# Interface substitutions in a 78-residue minibinder against a Bet v I-type protein

The most distinctive residue of this site is a tyrosine on a target helix, flanked by histidine and leucine. The target is a Bet v I/major latex protein domain-containing protein from the fern family Pteridaceae.

Target sequence: MEVGGKVECAVAAKRMWKAAFEDGHTCMPKAVTHAISHVSYDGPGFSQGSLRTIHLHRSYAEHLSQEQHPQHVVYHVKEQLEKVDPQNFKMKGKFLEGGFLNILVKKYTQSVHIEGTSPNTCIVHWYVEYEALSEEHQAHILTVFQELVPLGYKAIESYLLSHDDYKE

Starting binder sequence: SEEEVVKELKKIAKEYLKKVKSSNDAIKLVLELKKVAVDNNVFSDEALDVQAKTADELSERFGEEAGRILNVIRQFVF

In silico complex, binder last:
């Protein structure tokens, strides 16, 4: 099963690639300061074969859940980087822990390609392959990924538009 | 401004909570609140509280499974 889309961004492709992927361990905690505490790797940074873990602030994760005291609080998302092609701004990663695993999907893998459309604009082409927890989850999965994936890139775009990181 | 964004979040939540008829409608509402916050770069405690209280009410209406989905949506950053 699959879902995909594109996100138009008012920043150069290389800037978005650096911010979201190549130098994401520096940029993400700045761009999503309230939610991301740090990004760690098991391996040599954002490269093929590495494991990337995005860590949420414990207080942020627990703040969002306080009134429900939910049985499930997500503290990190771990991804195996299966393909990394920095020359073409392409990556593929399989999610191993956290996120929507055992909430909506049994497994899921993202593929991303950032296409430059002008010196200062790009399109992020995103694609998710997944196995749903059940057939009943299908409508929810489509709604969630179609609406939610663009928001991550828009948050990074917003940060880049108000800062000078990675200009060049 | 931050105050104007929080006011908008409250208005959206109040108006659309009474229109939600399914768990998919609930997911869309929580996503819309998140979109408003992200688009305006507003992540204050008050803005997060509006989203949390909205998700809590929707979880009460549609059950624990829906609530878990809504919580992960609010936490999602990539």
């Amino acid at each position: 099963m699959e879902v995909g889309g594109k996100v138009e961004c008012a920043v150069a492709a290389k800037r978005m690639w650096k911010a979201a992927f190549e130098d994401g361990h520096t940029c993400m905690p700045k761009a999503v300061t309230h939610a991301i505490s740090h990004v760690s790797y098991d391996g040599p940074g954002f490269s093929q074969g590495s494991l990337r873990t995005i860590h949420l602030h414990r207080s942020y994760a627990e703040h969002l859940s306080q009134e429900q005291h939910p049985q499930h609080v997500v503290y990190h998302v771990k991804e195996q980087l299966e393909k990394v092609d920095p020359q073409n701004f392409k990556m593929k990663g399989k999610f191993l822990e956290g996120g929507f695993l055992n909430i909506l999907v049994k497994k899921y893998t993202q593929s991303v390609h950032i296409e430059g459309t002008s010196p200062n604009t790009c399109i992020v082409h995103w694609y998710v392959e997944y196995e749903a927890l059940s057939e009943e989850h299908q409508a929810h999965i489509l709604t969630v990924f179609q609406e939610l994936v663009p928001l991550g890139y828009k948050a990074i775009e917003s940060y880049l538009l108000s800062h000078d990181d990675y200009k060049e | 401004s931050e105050e104007e964004v929080v006011k908008e979040l409250k208005k959206i939540a109040k108006e659309y909570l009474k229109k939600v008829k399914s768990s998919n409608d609930a997911i869309k509402l929580v996503l819309e609140l998140k979109k408003v916050a992200v688009d305006n770069n507003v992540f204050s405690d008050e803005a997060l509280d509006v989203q949390a209280k909205t998700a809590d009410e929707l979880s009460e209406r549609f059950g624990e499974e829906a609530g878990r989905i809504l919580n992960v949506i609010r936490q999602f950053v990539f």

The tyrosine is the target's Tyr60, with His63 and Leu64 beside it. Around them lie a second target helix, running from His137 to Ile156, and loops containing Val32, Phe100 and Ile103. The starting binder covered this surface with helices 2, 3 and 4 and its C-terminal tail. Every structure and every outcome below was computed, not measured in a laboratory. All substitutions were on the binder, and each trial was compared with the baseline, meaning the best design so far.

## The Tyr60 helix and its acidic edge

For the binder carrying tyrosine in place of Asp56 and tryptophan in place of Arg74, the association with the target was predicted to be disfavored relative to the baseline. Asp56, on helix 3, had sat near the target's Glu67, a like charge; the tyrosine packed against Glu67 and Gln68 instead. On helix 4, residue 74 kept its backbone hydrogen bond to Tyr60 and its packing on Leu64, but tryptophan lost the arginine side chain's hydrogen bond to the Leu64 backbone. Binder Asp49 also lost its hydrogen bond to His63. Fewer polar contacts may explain the result, though the two changes were not separated.

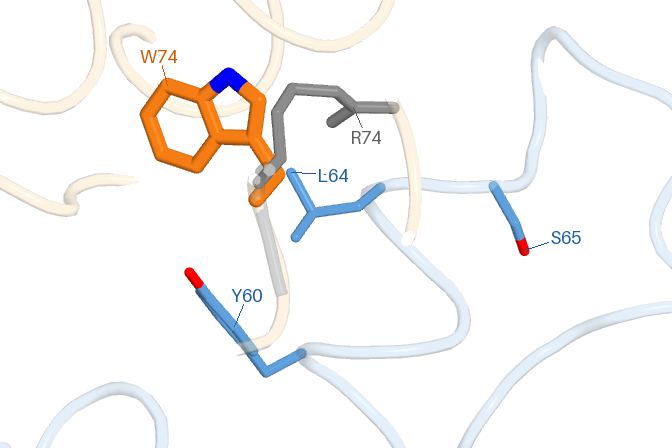
Close-up of tryptophan (orange) in place of the binder's Arg74 (gray), with target residues Tyr60, Leu64 and Ser65 in blue. Each close-up shows one of several predicted models, with close polar atoms joined by dashes; only those that persist from model to model count as bonds in the text.

Tyrosine in place of Asp45 and asparagine in place of Lys53 appeared, by prediction, to impair binding to the target. Asp45, on helix 3, had only grazed the target's His63, whereas the tyrosine packed on it. Lys53, on the same helix, had lain near Glu67; asparagine made slight contact with Gln66. The added aromatic contact did not bring a predicted gain. Removing a negative charge near a histidine and a positive charge near a glutamate is one possible reason.

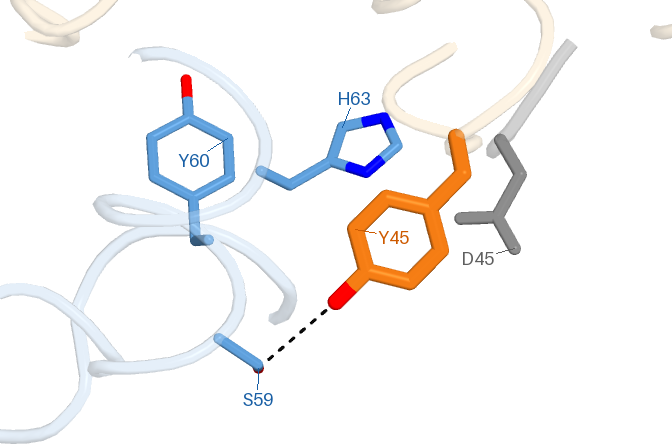
Close-up of tyrosine in place of the binder's Asp45, with target residues Ser59, Tyr60 and His63.

## His140, Phe100 and the neighboring loops

Proline in place of Ser23 and glutamine in place of Phe76, when placed in the baseline, favorably shifted predicted binding to the target. Both were carried forward. Ser23, early in helix 2, had hydrogen-bonded to the target's His140; proline made only slight contact there, while the neighboring binder residue Asn24 gained a hydrogen bond to His140. In the tail, Phe76 had packed on Phe100 and Leu148, and glutamine kept only Phe100. The direct contacts shrank at both positions, so they do not explain the predicted gain, nor show which substitution produced it.

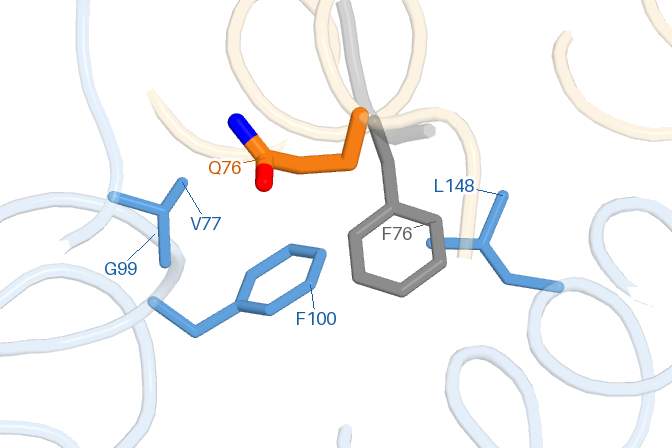
Close-up of glutamine in place of the binder's Phe76, with target residues Val77, Gly99, Phe100 and Leu148.

With threonine in place of Asp49 and lysine in place of Asp56 on the binder, predicted binding was flat versus the baseline, which stayed unchanged. Both positions are on helix 3. Threonine gave up the aspartate's hydrogen bond to the target's His63. Lysine removed the like charge beside Glu67 but settled into no steady contact of its own. Relief of that repulsion may have offset the lost hydrogen bond, but the pair cannot show it.

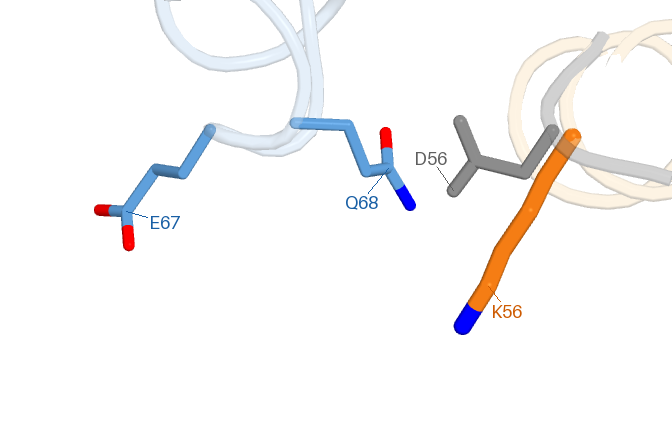
Close-up of lysine in place of the binder's Asp56, with target residues Glu67 and Gln68.

For the binder carrying isoleucine in place of Leu31 and histidine in place of Val77, the association with the target was predicted to be on par with the baseline, which was kept. Leu31, on helix 2, had packed on the target's Thr143, Glu147 and Leu148; isoleucine retained only Glu147. In the tail, histidine kept Val77's packing on Val32, lost Ile36, and formed a backbone-to-backbone hydrogen bond with Gly152. That new bond may have balanced some of the lost nonpolar contact.

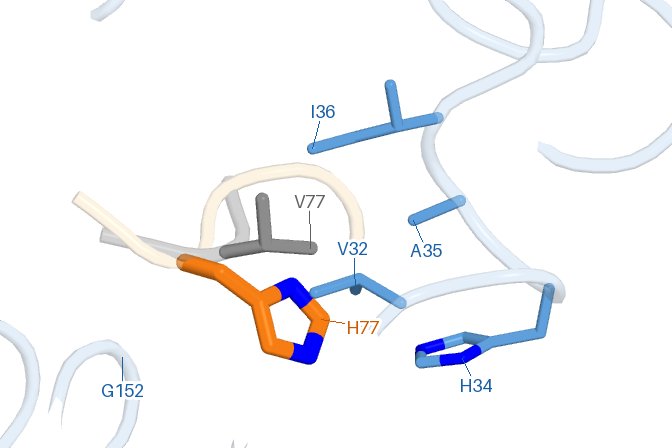
Close-up of histidine in place of the binder's Val77, with target residues Val32, His34, Ala35, Ile36 and Gly152.

## Helix 4 between Ile103 and Leu64

Arginine in place of Ile69 and methionine in place of Arg74 appeared, by prediction, to have no effect on binding to the target, and the baseline stood. Both positions are on helix 4. Arginine still packed on the target's Ile103 and Leu104 and added a hydrogen bond to His137, as a long side chain with a polar end can. Methionine kept the backbone hydrogen bond to Tyr60 and the packing on Leu64, but not the side-chain bond to the Leu64 backbone. Elsewhere, binder Asn24 lost its hydrogen bond to His140, so gains and losses were mixed.

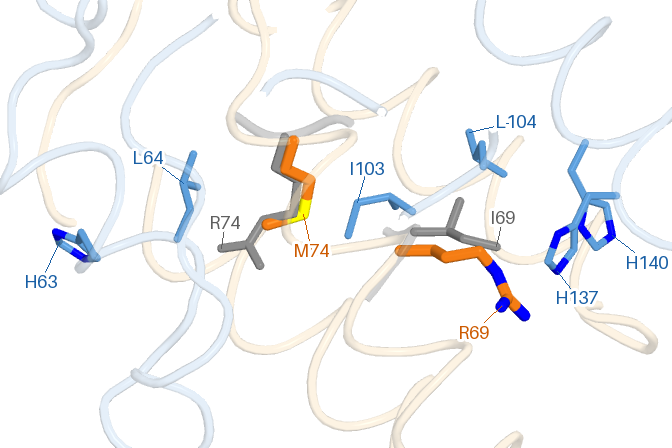
Close-up of arginine in place of Ile69 and methionine in place of Arg74 on the binder, with target residues His63, Leu64, Ile103, Leu104, His137 and His140.

Threonine in place of Asp45 and lysine in place of Arg74, when placed in the baseline, unfavorably shifted predicted binding to the target, and neither was kept. Lysine reproduced all of Arg74's listed contacts with Tyr60 and Leu64. Threonine lost even the slight contact that Asp45 had made with His63. As with the earlier tyrosine, a negative charge near that histidine was gone, which may have contributed; the contacts offer no firmer explanation.

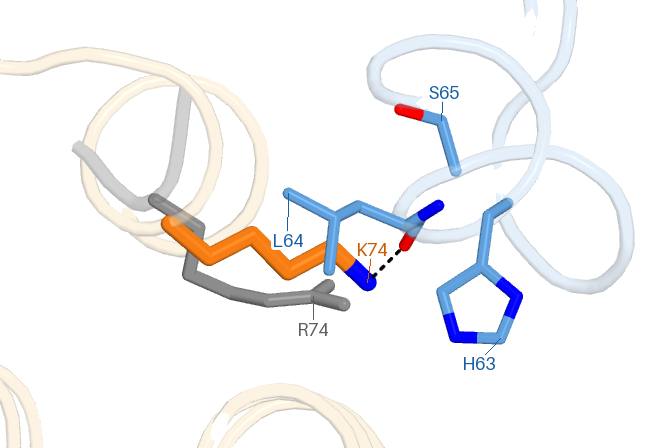
Close-up of lysine in place of the binder's Arg74, with target residues His63, Leu64 and Ser65.

## The His140 face and the Leu56–Leu64 patch

With leucine in place of Asn24 and threonine in place of Val72 on the binder, predicted binding was up versus the baseline, and both entered the new one. On helix 2, Asn24 had hydrogen-bonded to the target's His140 and Thr143; leucine exchanged those bonds for packing on Ala139, His140 and Thr143. On helix 4, threonine kept Val72's contact with Phe100 but lost Ile103. The broader nonpolar contact at residue 24 may have helped, although the substitutions were not tested apart.

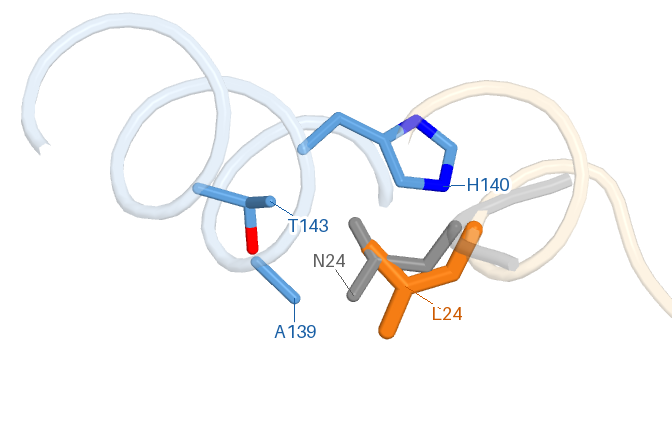
Close-up of leucine in place of the binder's Asn24, with target residues Ala139, His140 and Thr143.

For the binder carrying glutamine in place of Arg74 and leucine in place of Gln75, the association with the target was predicted to be favored over the baseline, and both were carried forward. Glutamine preserved the backbone hydrogen bond to Tyr60 and the packing on Leu64. Next to it on helix 4, Gln75 had hydrogen-bonded to the backbone of the target's His72 and Val74. Leucine instead packed on Leu56, Tyr60, Ala61 and Leu64, a largely nonpolar patch that suits it, which is a likely but unisolated source of the gain.

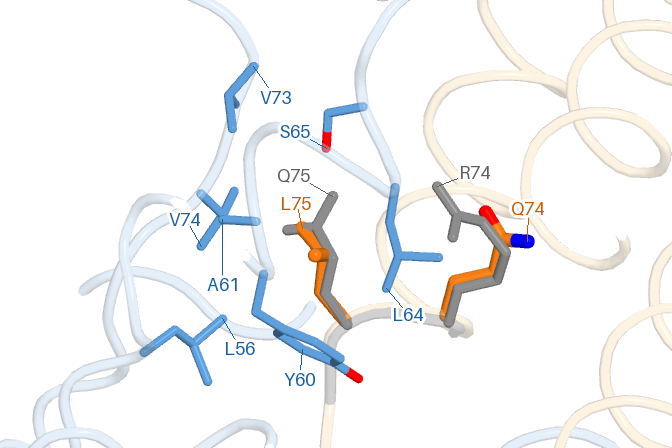
Close-up of glutamine in place of Arg74 and leucine in place of Gln75 on the binder, with target residues Leu56, Tyr60, Ala61, Leu64, Ser65, Val73 and Val74.

## The Leu148 helix and the binder's tail

Phenylalanine in place of Lys34 and tryptophan in place of Arg68 appeared, by prediction, to impair binding to the target, and the baseline was retained. On helix 2, phenylalanine touched the same target residues as Lys34, Leu148 and Leu151. On helix 4, tryptophan kept Arg68's packing on His72 and added contacts with His69, including a hydrogen bond. Binder Asn71, however, lost its hydrogen bonds to Leu64 and Ser65. The loss of two positive charges may also have mattered.

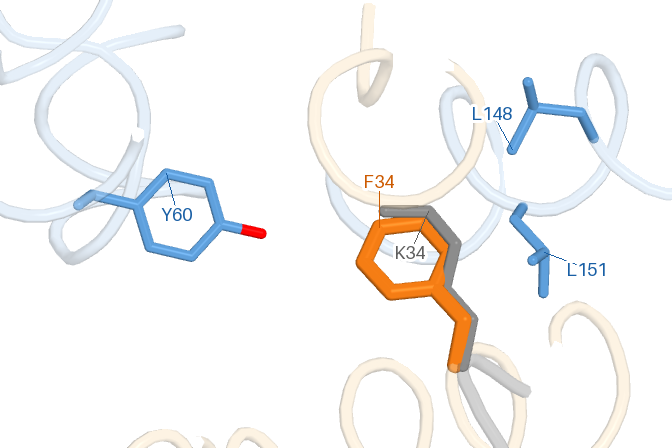
Close-up of phenylalanine in place of the binder's Lys34, with target residues Tyr60, Leu148 and Leu151.

Asparagine in place of Asp56 and threonine in place of Phe78, when placed in the baseline, left predicted binding to the target where it was, so neither was adopted. Asparagine moved from the target's Glu67 to Gln68. In the tail, Phe78 had packed on Met28, Ile36, Gly152 and Ile156; the smaller threonine made only slight contact with Leu148 and Gly152. New packing by binder Phe43 on Tyr60 and Asp49 on His63 may have compensated.

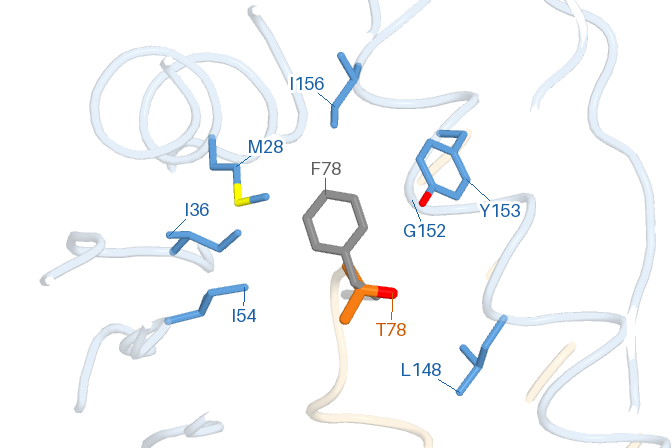
Close-up of threonine in place of the binder's Phe78, with target residues Met28, Ile36, Ile54, Leu148, Gly152, Tyr153 and Ile156.

With alanine in place of Thr72 and phenylalanine in place of Val77 on the binder, predicted binding was flat versus the baseline, which again remained. Alanine still packed on the target's Phe100 and Ile103. Phenylalanine extended Val77's packing on Val32 and Ile36 to Ala35 and Tyr60. The contacts do not explain why this larger nonpolar surface brought no predicted gain.

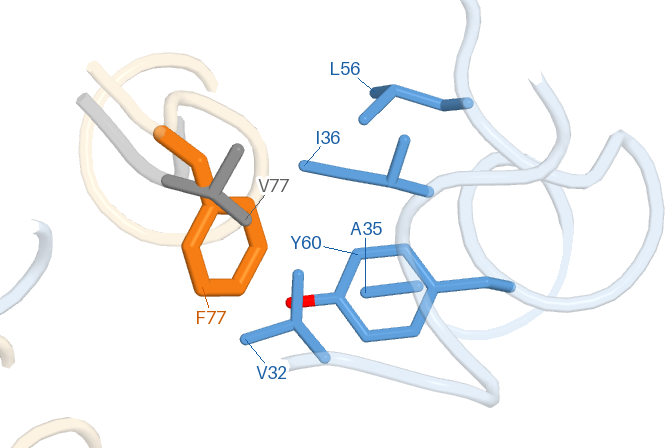
Close-up of phenylalanine in place of the binder's Val77, with target residues Val32, Ala35, Ile36, Leu56 and Tyr60.

## Leu48, Asn71 and the Tyr60 surroundings

For the binder carrying valine in place of Lys34 and glutamate in place of Leu48, the association with the target was predicted to be strongly disfavored relative to the baseline, which was kept. Leu48, on helix 3, had packed on the target's Tyr60, His63 and Leu64; glutamate held only Tyr60. Valine barely reached Leu151 and lost Leu148. Placing a charge where leucine had met Tyr60 and Leu64 is a plausible cause, but the shortened residue 34 could have contributed.

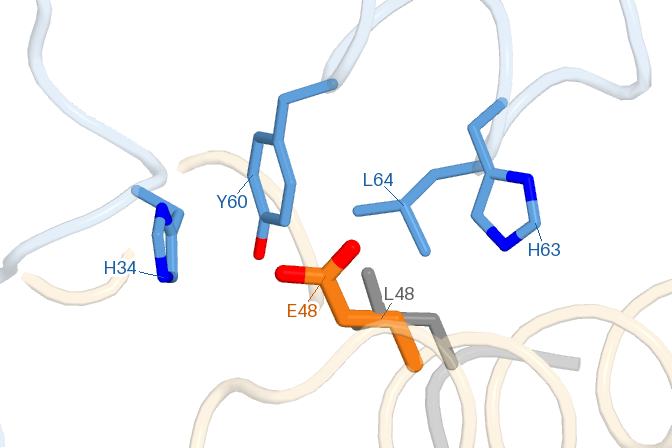
Close-up of glutamate in place of the binder's Leu48, with target residues His34, Tyr60, His63 and Leu64.

Tyrosine in place of Leu48 and glycine in place of Asn71 appeared, by prediction, to impair binding to the target, and the baseline stayed. Tyrosine kept Tyr60 and Leu64 but lost His63. On helix 4, Asn71 had hydrogen-bonded to the target's Ser65 and the Leu64 backbone; glycine, having no side chain to replace those bonds, only grazed Leu64. That loss may account for part of the decline.

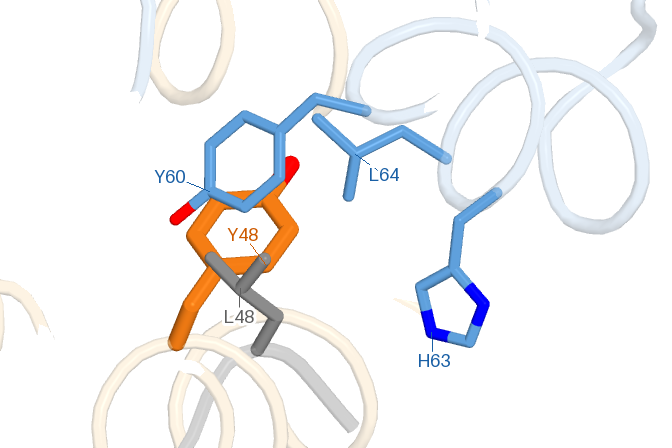
Close-up of tyrosine in place of the binder's Leu48, with target residues Tyr60, His63 and Leu64.

Asparagine in place of Gln74 and isoleucine in place of Leu75, when placed in the baseline, left predicted binding to the target where it was, and neither was carried forward. Asparagine kept the backbone hydrogen bond to Tyr60 and the packing on Leu64. Isoleucine retained only Ala61 from leucine's four contacts. Binder Gln51 gained packing on Leu64, which may have offset some of that loss.

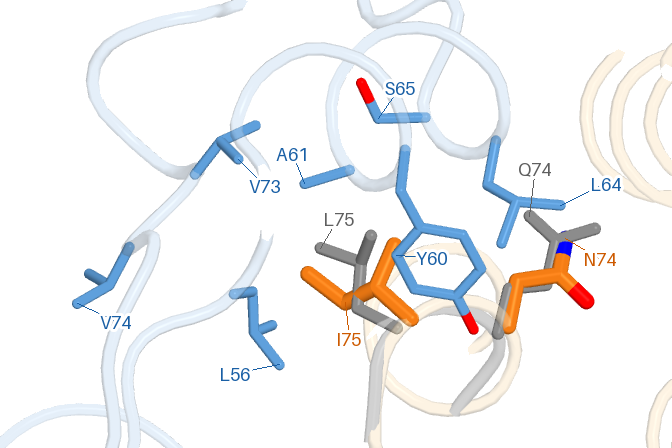
Close-up of asparagine in place of Gln74 and isoleucine in place of Leu75 on the binder, with target residues Leu56, Tyr60, Ala61, Leu64, Ser65, Val73 and Val74.

## The overall best design

The best design overall was the one that introduced Gln74 and Leu75, on top of Pro23, Leu24, Thr72 and Gln76. It was predicted to bind far better than the start, with a confidently modelled interface.

Final binder sequence: SEEEVVKELKKIAKEYLKKVKSPLDAIKLVLELKKVAVDNNVFSDEALDVQAKTADELSERFGEEAGRILNTIQLQVF

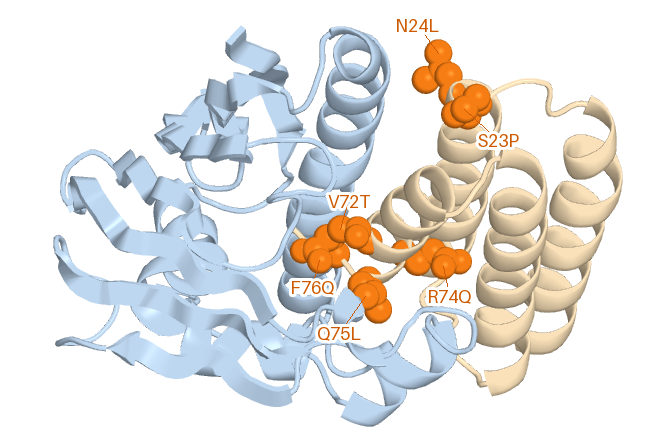
The whole final complex, with the target in pale blue, the binder in pale orange and the side chains that differ from the start as orange spheres.

## What this target wants from a binder

The predictions favor a nonpolar side chain at binder position 75, facing Leu56, Tyr60, Ala61 and Leu64. Leucine arrived with a gain, and isoleucine was on par in its pair. They also favor leucine at position 48, against Tyr60, His63 and Leu64: glutamate and tyrosine each appeared in losing pairs, glutamate in the heavier loss. Leucine at position 24 suits the Ala139–Thr143 stretch, although its gain was shared with another substitution.

Polar and charged residues matter around this core. Asp45 near His63 is worth keeping, since both replacements came in losing pairs. So is Lys34 beside Leu148 and Leu151, for the same reason. Asn71 can hydrogen-bond to Ser65 and the Leu64 backbone, though predicted binding sometimes held when those bonds were lost. At position 74, glutamine, asparagine and methionine were all compatible with steady or improved predictions; tryptophan and lysine appeared in losing pairs, without being isolated as the cause.

Some positions looked tolerant. Easing the like charge between Asp56 and Glu67 never brought a predicted gain, and changes at Thr72, Val77 and Phe78 left predictions flat. The main things to avoid are a charge in place of Leu48, loss of the acid near His63, and the assumption that a larger aromatic side chain must improve binding because it touches more of the target.